Reading a nanobody interface on a bacterial cyclophilin-like protein

The target, a cyclophilin-like domain-containing protein: MVSEMQIKFTSNGKTMQATLESNNAAKHFYQLLPLTLKVEDFANAEKIATLPEKLNLQGLPAGTDADAGDITYYAPWGNLALFYKQQSYANGLIKLGKITGDSQFFKSLGQADVTIEPL

The starting nanobody: QVQLVESGGALVQPGGSLRLSCAASGFTVSINTMRWYRQAPGKEREWVAGIQKITGGTSYEDSVEGRFTISRDDARNTVYLQMNSLKPEDTAVYYCTKVTFDPLTGDLYEYWGQGTQVTVSS

Computed backbone of the complex, before any changes:
């Protein structure tokens, strides 16, 4: 078994650790790492980035809510969604994990690349 | 059956260079994300470098960035780690790994080689 799926975000010299869920989408996401992604702001609540392939959703609920610091996947568009504000339940939203530090970390990401690595 | 065999570890002086090899069988390197980890005595394993299966993009742990380069040779089904400007803190057993996710069972499994020892004497 892979021990705790811990990952690290790096952008512009800033870093943040996160812990992934043990669900199928999170495991699939972990298998893709490392990734370097271009992020952009969406709805003043999240940063989004397209993943290079769609994640496996077998056995997962239809959607979820999200809190600041949550790492999620929006299945209809195949993108990572990194929240820095609370989000009410959205169909198609899948929780992958959560950062371990300041819940506002994702707000600080610009249009610069973000590198995501296994820890 | 998946196998990974690391080689190329040696004793070197600080500032020296080594190239590690990871010969793979039972799967195709060029369509899989491949990673290097290392483990120093008394420490936990740490990720060192990776090459992404889809994009071919590479990424490195901060302390080796600019000194180490991961690459692959599709014809030989082999992954390399070129290590330059070696420091005593790079002393570790280096492992090549492949992470497999089985979407039918939900199993996430890591395949590890036996490792190759790199020693940088101060």
């Amino acid at each position: 078994m892979v021990s705790e799926m811990q990952i690290k975000f790096t952008s512009n010299g800033k870093t943040m650790q996160a812990t992934l869920e043990s669900n199928n989408a999170a495991k699939h996401f972990y298998q893709l790492l490392p990734l370097t992604l271009k992020v952009e702001d969406f709805a003043n609540a999240e940063k989004i980035a397209t993943l290079p392939e769609k994640l496996n959703l077998q056995g997962l609920p239809a959607g979820t809510d999200a809190d600041a610091g949550d790492i999620t996947y929006y299945a209809p568009w195949g993108n990572l969604a990194l929240f820095y504000k609370q989000q009410s339940y959205a169909n198609g939203l899948i929780k992958l994990g959560k950062i371990t530090g300041d819940s506002q970390f994702f707000k600080s990401l610009g249009q610069a690349d973000v590198t995501i690595e296994p820890l | 059956q998946v196998q990974l065999v690391e080689s190329g570890g040696a004793l070197v002086q600080p500032g020296g260079s080594l190239r590690l090899s990871c010969a793979a069988s039972g799967f195709t390197v060029s369509i899989n994300t491949m990673r290097w980890y290392r483990q120093a005595p008394g420490k936990e394993r740490e990720w060192v470098a990776g090459i992404q299966k889809i994009t071919g993009g590479t990424s490195y742990e901060d302390s080796v960035e600019g000194r180490f380069t991961i690459s692959r040779d599709d014809a030989r089904n082999t992954v390399y780690l070129q290590m330059n400007s070696l420091k005593p803190e790079d002393t570790a057993v280096y492992y090549c790994t492949k992470v497999t996710f089985d979407p039918l069972t939900g199993d996430l499994y890591e395949y590890w080689g036996q490792g190759t020892q790199v020693t940088v004497s101060s």

The site spans a helical stretch of the target bearing Lys27, His28, Tyr30 and Gln31, the adjoining Leu33 to Leu35, and residues near both chain ends, including Val2 and Pro118. Numbering runs sequentially along each chain, without an antibody scheme. All structures and binding effects here are computed, and only experiments could confirm them. Each design changes the best nanobody so far, the incumbent, and is compared with it.

Problem. What does F101S do in CDR3?

Solution. It is predicted to weaken binding greatly. The binder's Phe101 lies against target Asn24, Lys27, His28, Gln31 and Asn56, while the serine design cannot be placed reliably. A small polar group probably cannot cover the same surface.

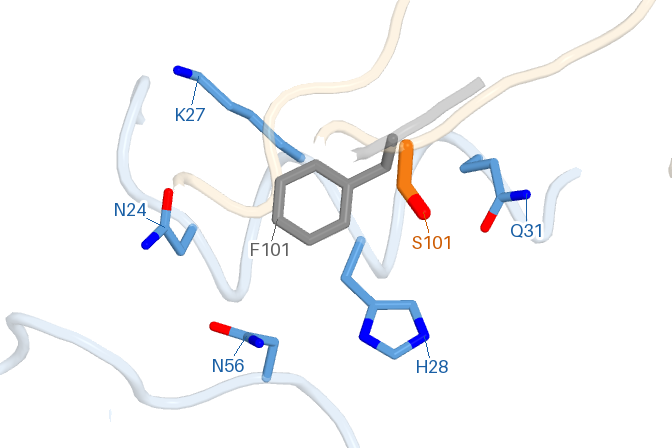
F101S overlaid on the earlier pose, with the old side chain gray, the new one orange, and target Asn24, Lys27, His28, Gln31 and Asn56 blue. Only one of the repeated predictions is pictured each time, with dashes for its possible hydrogen bonds; only those that persist from model to model count as bonds in the text.

Problem. How does R35W fare in CDR1?

Solution. The calculation favors it, and it becomes the incumbent. Arginine hydrogen-bonds to the backbone of target Tyr30 and Leu33 and touches Pro118. Tryptophan keeps the Leu33 bond and rests against all three, suggesting that this largely nonpolar patch suits a broad ring.

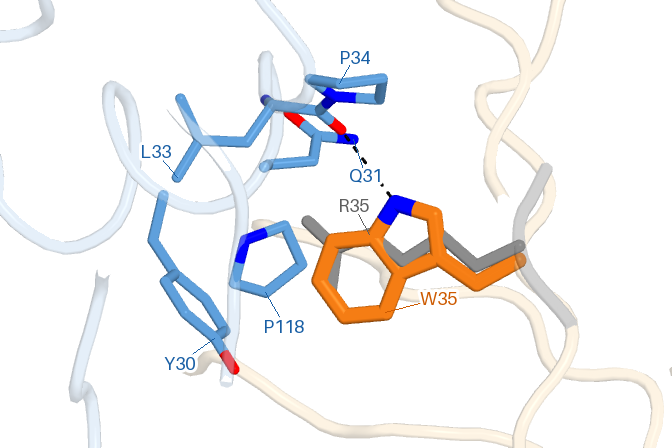
R35W beside target Tyr30, Leu33 and Pro118.

Problem. What follows from T100Q/L104E/Y109T, all in CDR3?

Solution. This is a better predicted binder, and all three changes are kept. Before and after, binder positions 100 and 104 only graze target Gln31 and Gln58, respectively, and 109 has no lasting partner. The contacts neither explain the gain nor single out a change.

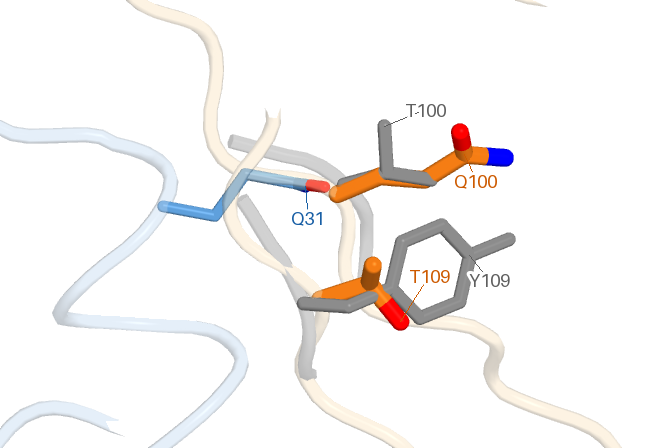
T100Q and Y109T, with target Gln31.

Problem. Suppose we change every CDR with W35T/I51Y/F101L. What happens?

Solution. The modelled interaction gets much weaker. No dependable complex emerges. The design removes two well-packed rings and enlarges binder residue 51, which had only brushed target Pro34. Losing the rings is a plausible cause, but the effects cannot be separated.

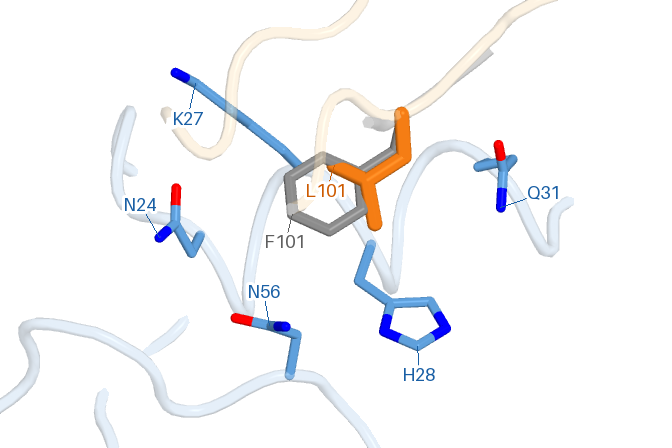
F101L overlaid on the earlier pose, near target Lys27, His28 and Gln31.

Problem. And S59G/V99L/F101Y, across CDR2 and CDR3?

Solution. Predicted binding is about the same, so the incumbent stays. Glycine gives up serine's hydrogen bond to target Glu117, leucine adds contact with target Gln31, and tyrosine hydrogen-bonds to target Asn56 and the Asn24 backbone. Other contacts come and go, and the gains may offset the losses.

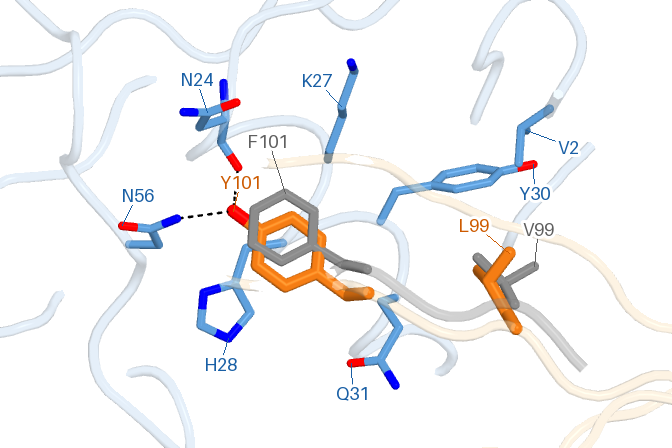
F101Y and V99L, with target Asn24, Tyr30, Gln31 and Asn56.

Problem. What should we expect of T33A in CDR1?

Solution. It is predicted to strengthen binding and is carried forward. Alanine loses threonine's hydrogen bond to the target's Gln31 backbone. Meanwhile, binder Trp47 reaches target Leu119, binder Gln52 moves its hydrogen bond from the backbone of target Leu32 to that of Pro34, and binder Ile54 leaves target Pro52. The smaller residue may let the surfaces settle together better.

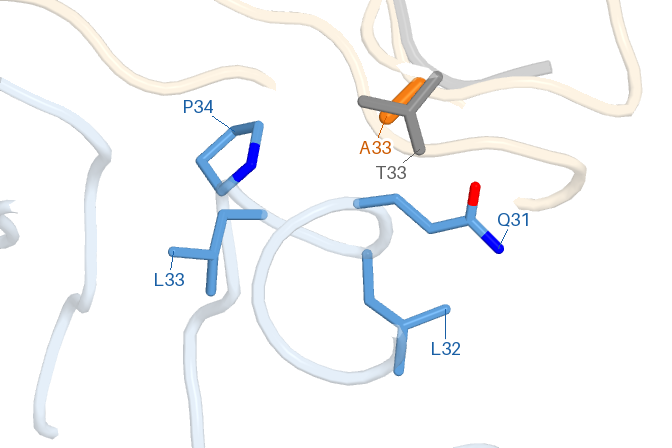
T33A near target Gln31, Leu32 and Leu33.

Problem. How does CDR3 respond to L108V?

Solution. The change is strongly disfavored by the calculation. Leucine spans target Val2, Met5, Lys27 and Tyr30, whereas valine reaches only Lys27. Binder Trp47 also loses target Pro34. Valine is hydrophobic too, but seems too short for this patch.

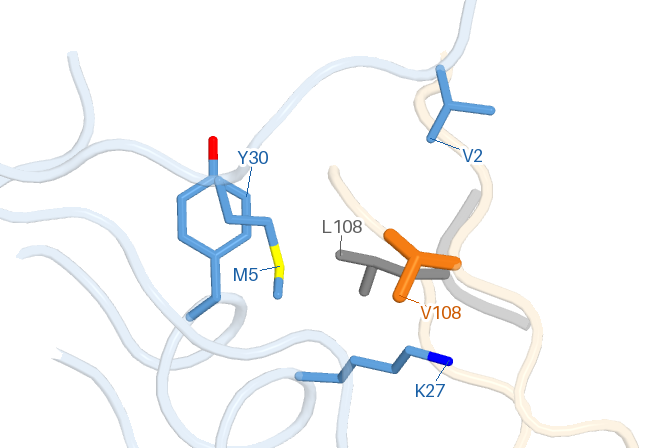
L108V among target Val2, Met5, Lys27 and Tyr30.

Problem. What comes of Q52A in CDR2?

Solution. The modelled interaction holds roughly steady. Glutamine contacts target Pro34 and Leu35 and hydrogen-bonds to the Pro34 backbone, while alanine hardly reaches Pro34. The bond may bring little net benefit, since polar groups give up water to form it.

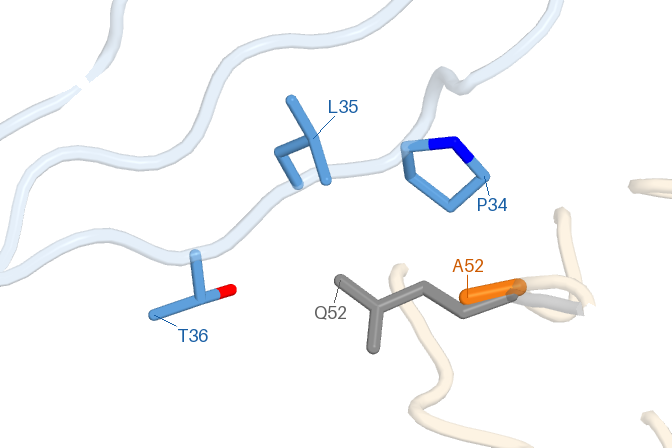
Q52A beside target Pro34, Leu35 and Thr36.

Problem. Where does T105S, in CDR3, leave us?

Solution. Predicted binding is essentially unchanged. Neither residue keeps in contact with the target, so the lost methyl group probably has no interface role.

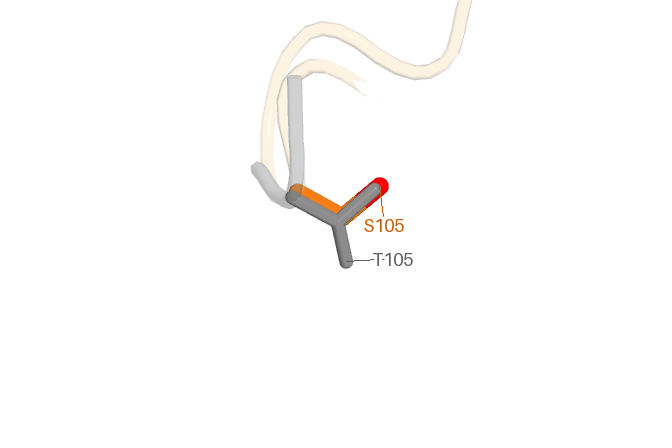
T105S, with no target residue close enough to draw.

Problem. What about I31S in CDR1?

Solution. The calculation has no clear preference. A hydrophobic side chain becomes small and polar, but neither engages the target consistently.

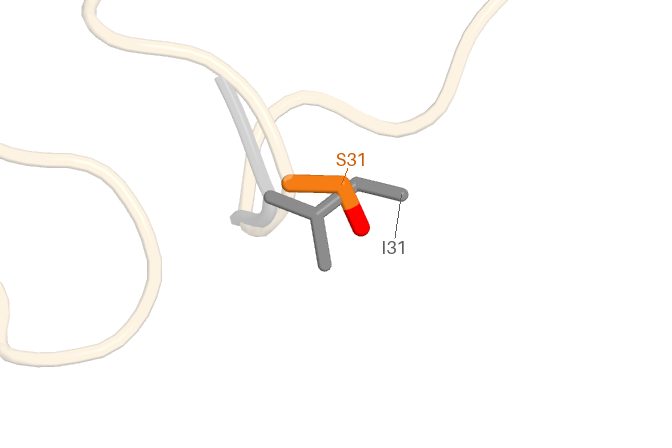
I31S, with no target residue in drawing range.

Problem. What is the effect of Q52V/V99T/Q100N?

Solution. This is a far poorer predicted binder. Its placement is too uncertain for reading contacts. The changes remove the amide that bonds to target Pro34, put a hydroxyl where valine met target Tyr30 and Gln31, and shorten a marginal glutamine. This design alone cannot apportion the loss.

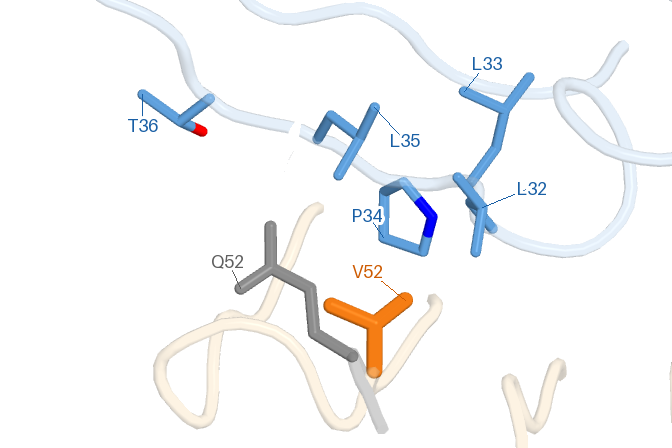
Q52V overlaid on the earlier pose, near target Pro34 and Leu35.

Problem. What happens when I31S/Q52A/T105S come together?

Solution. The prediction stays about level, and the incumbent remains. Binder position 52 again loses most of its contact with target Pro34 and Leu35, and the other two stay disengaged. Three neutral changes add up to no evident gain.

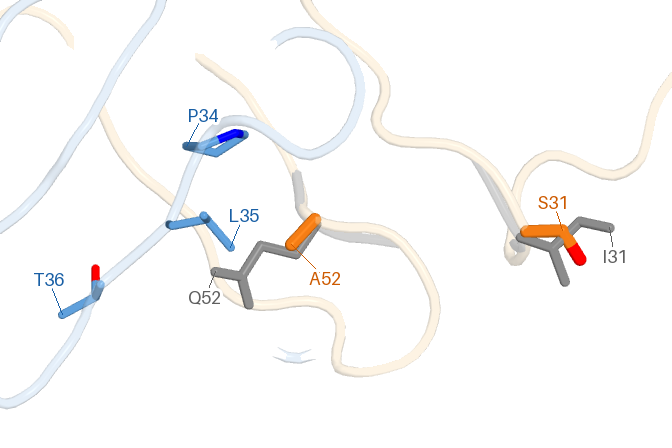
Q52A and I31S, with target Pro34, Leu35 and Thr36.

Problem. How does L108F compare with the incumbent?

Solution. It is expected to hurt badly. Phenylalanine retains target Met5, Lys27 and Tyr30 but loses Val2. With a smaller and a larger residue both disfavored, leucine's particular shape appears to matter.

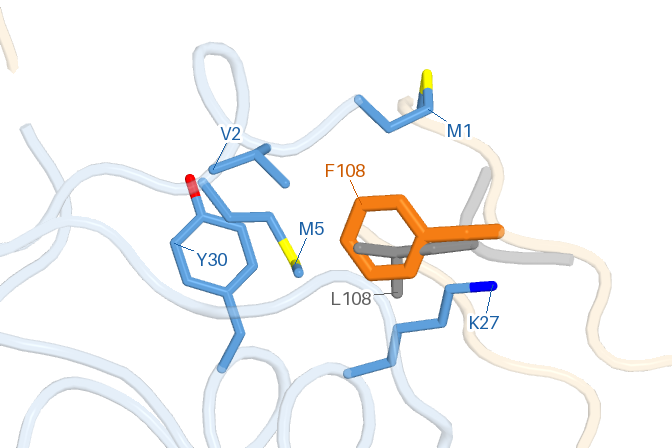
L108F among target Val2, Met5, Lys27 and Tyr30.

Problem. What does W35R/Q52R/F101Y bring?

Solution. The modelled interaction becomes far weaker. Binder Arg35 bonds to the backbone of target Tyr30 and Leu33 but lacks tryptophan's packing there, and binder Arg52 keeps only target Leu35. Binder Tyr101 preserves the ring contacts and adds hydrogen bonds to target Asn24 and Asn56. Tyrosine appeared earlier in a neutral design, so the arginines are likelier causes, though neither is isolated here.

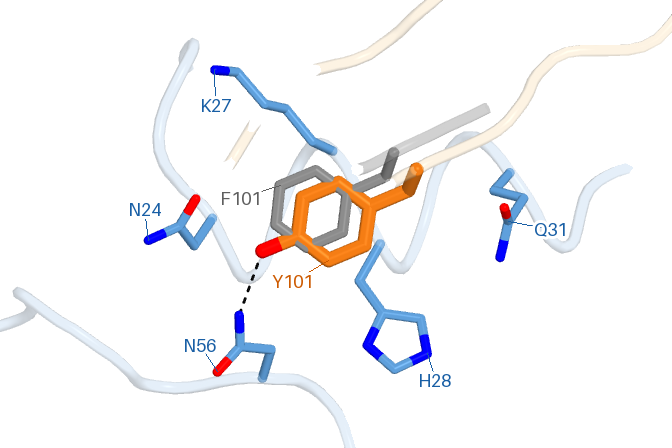
F101Y with target Asn24, Lys27, His28, Gln31 and Asn56.

Problem. What does D102Y do in CDR3?

Solution. Computed binding scarcely moves. Neither side chain has a stable target partner, and a new hydrogen bond from binder Gln100 to target Gln31 brings no clear advantage.

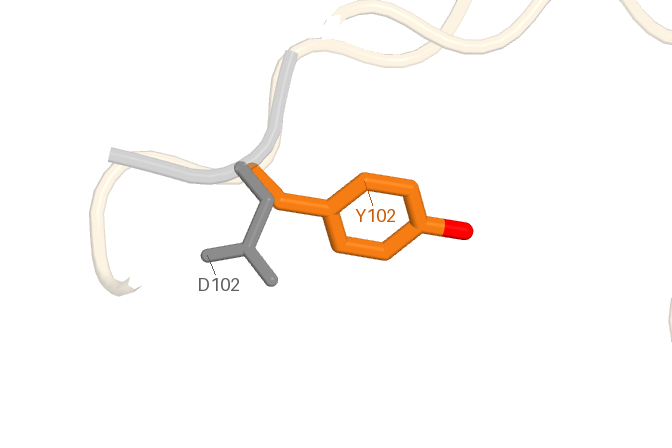
D102Y, with no target residue near enough to show.

Problem. And T109D, further along that loop?

Solution. It is a comparable predicted binder. Threonine skims target Met1 and Val2, and aspartate only Met1, so there is probably little at stake.

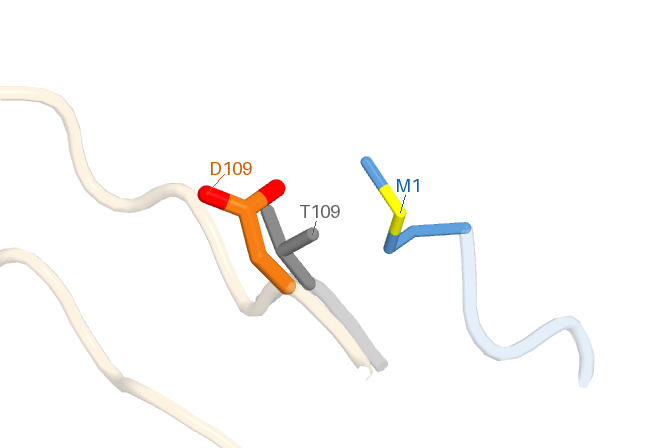
T109D near target Met1.

Problem. How does V99T fare alone?

Solution. It is predicted to weaken binding. Valine lies against target Tyr30 and Gln31, while threonine keeps only Tyr30. Their shapes are similar, so the hydroxyl probably suits this spot less than a methyl does. That may explain part of the loss with Q52V/V99T/Q100N.

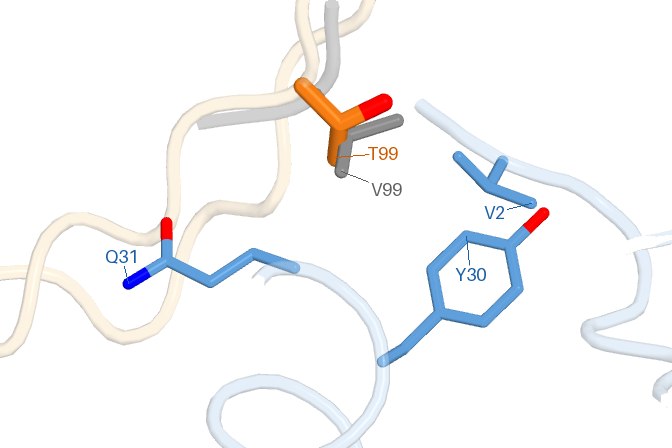
V99T with target Val2, Tyr30 and Gln31.

Problem. What results from E110F in CDR3?

Solution. The calculation disfavors it. Glutamate touches target Val2, whereas phenylalanine meets target Tyr30, and binder Leu108 loses Val2 as well. The ring may disturb its neighbor's packing.

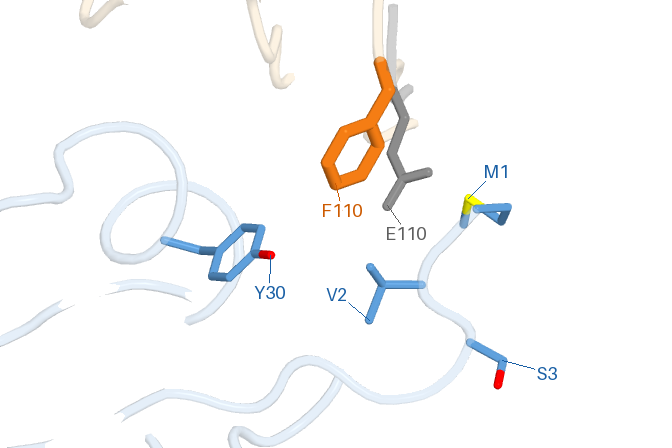
E110F with target Met1, Val2, Ser3 and Tyr30.

The best design carries T33A/R35W/T100Q/L104E/Y109T. It is a far better predicted binder than the start, with a confidently modelled interface.

Its sequence: QVQLVESGGALVQPGGSLRLSCAASGFTVSINAMWWYRQAPGKEREWVAGIQKITGGTSYEDSVEGRFTISRDDARNTVYLQMNSLKPEDTAVYYCTKVQFDPETGDLTEYWGQGTQVTVSS

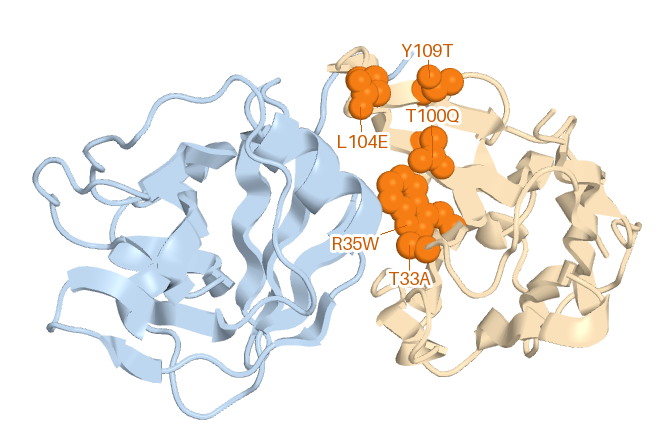
The final complex, with the target pale blue, the binder pale orange and side chains that differ from the start as orange spheres.

What does this target want? The predictions favor well-fitted nonpolar side chains around its Tyr30 and Gln31: on the binder, tryptophan at 35, an aromatic ring at 101, leucine at 108 and a hydrophobic residue such as valine at 99. They also prefer alanine to threonine at 33, and glutamate to phenylalanine at 110. Binder Tyr37 and Trp47 meet the target's C-terminal end, and binder Lys53 forms a salt bridge with target Glu53, though none of these is varied.

Binder positions 31, 102, 105 and 109 tolerate the single changes tried, and 52 accepts alanine. The predictions argue against stripping the rings at 35 and 101, resizing 108 or making 99 polar. They also caution against judging by hydrogen bonds alone, since the fit of the packed side chains appears to matter more here.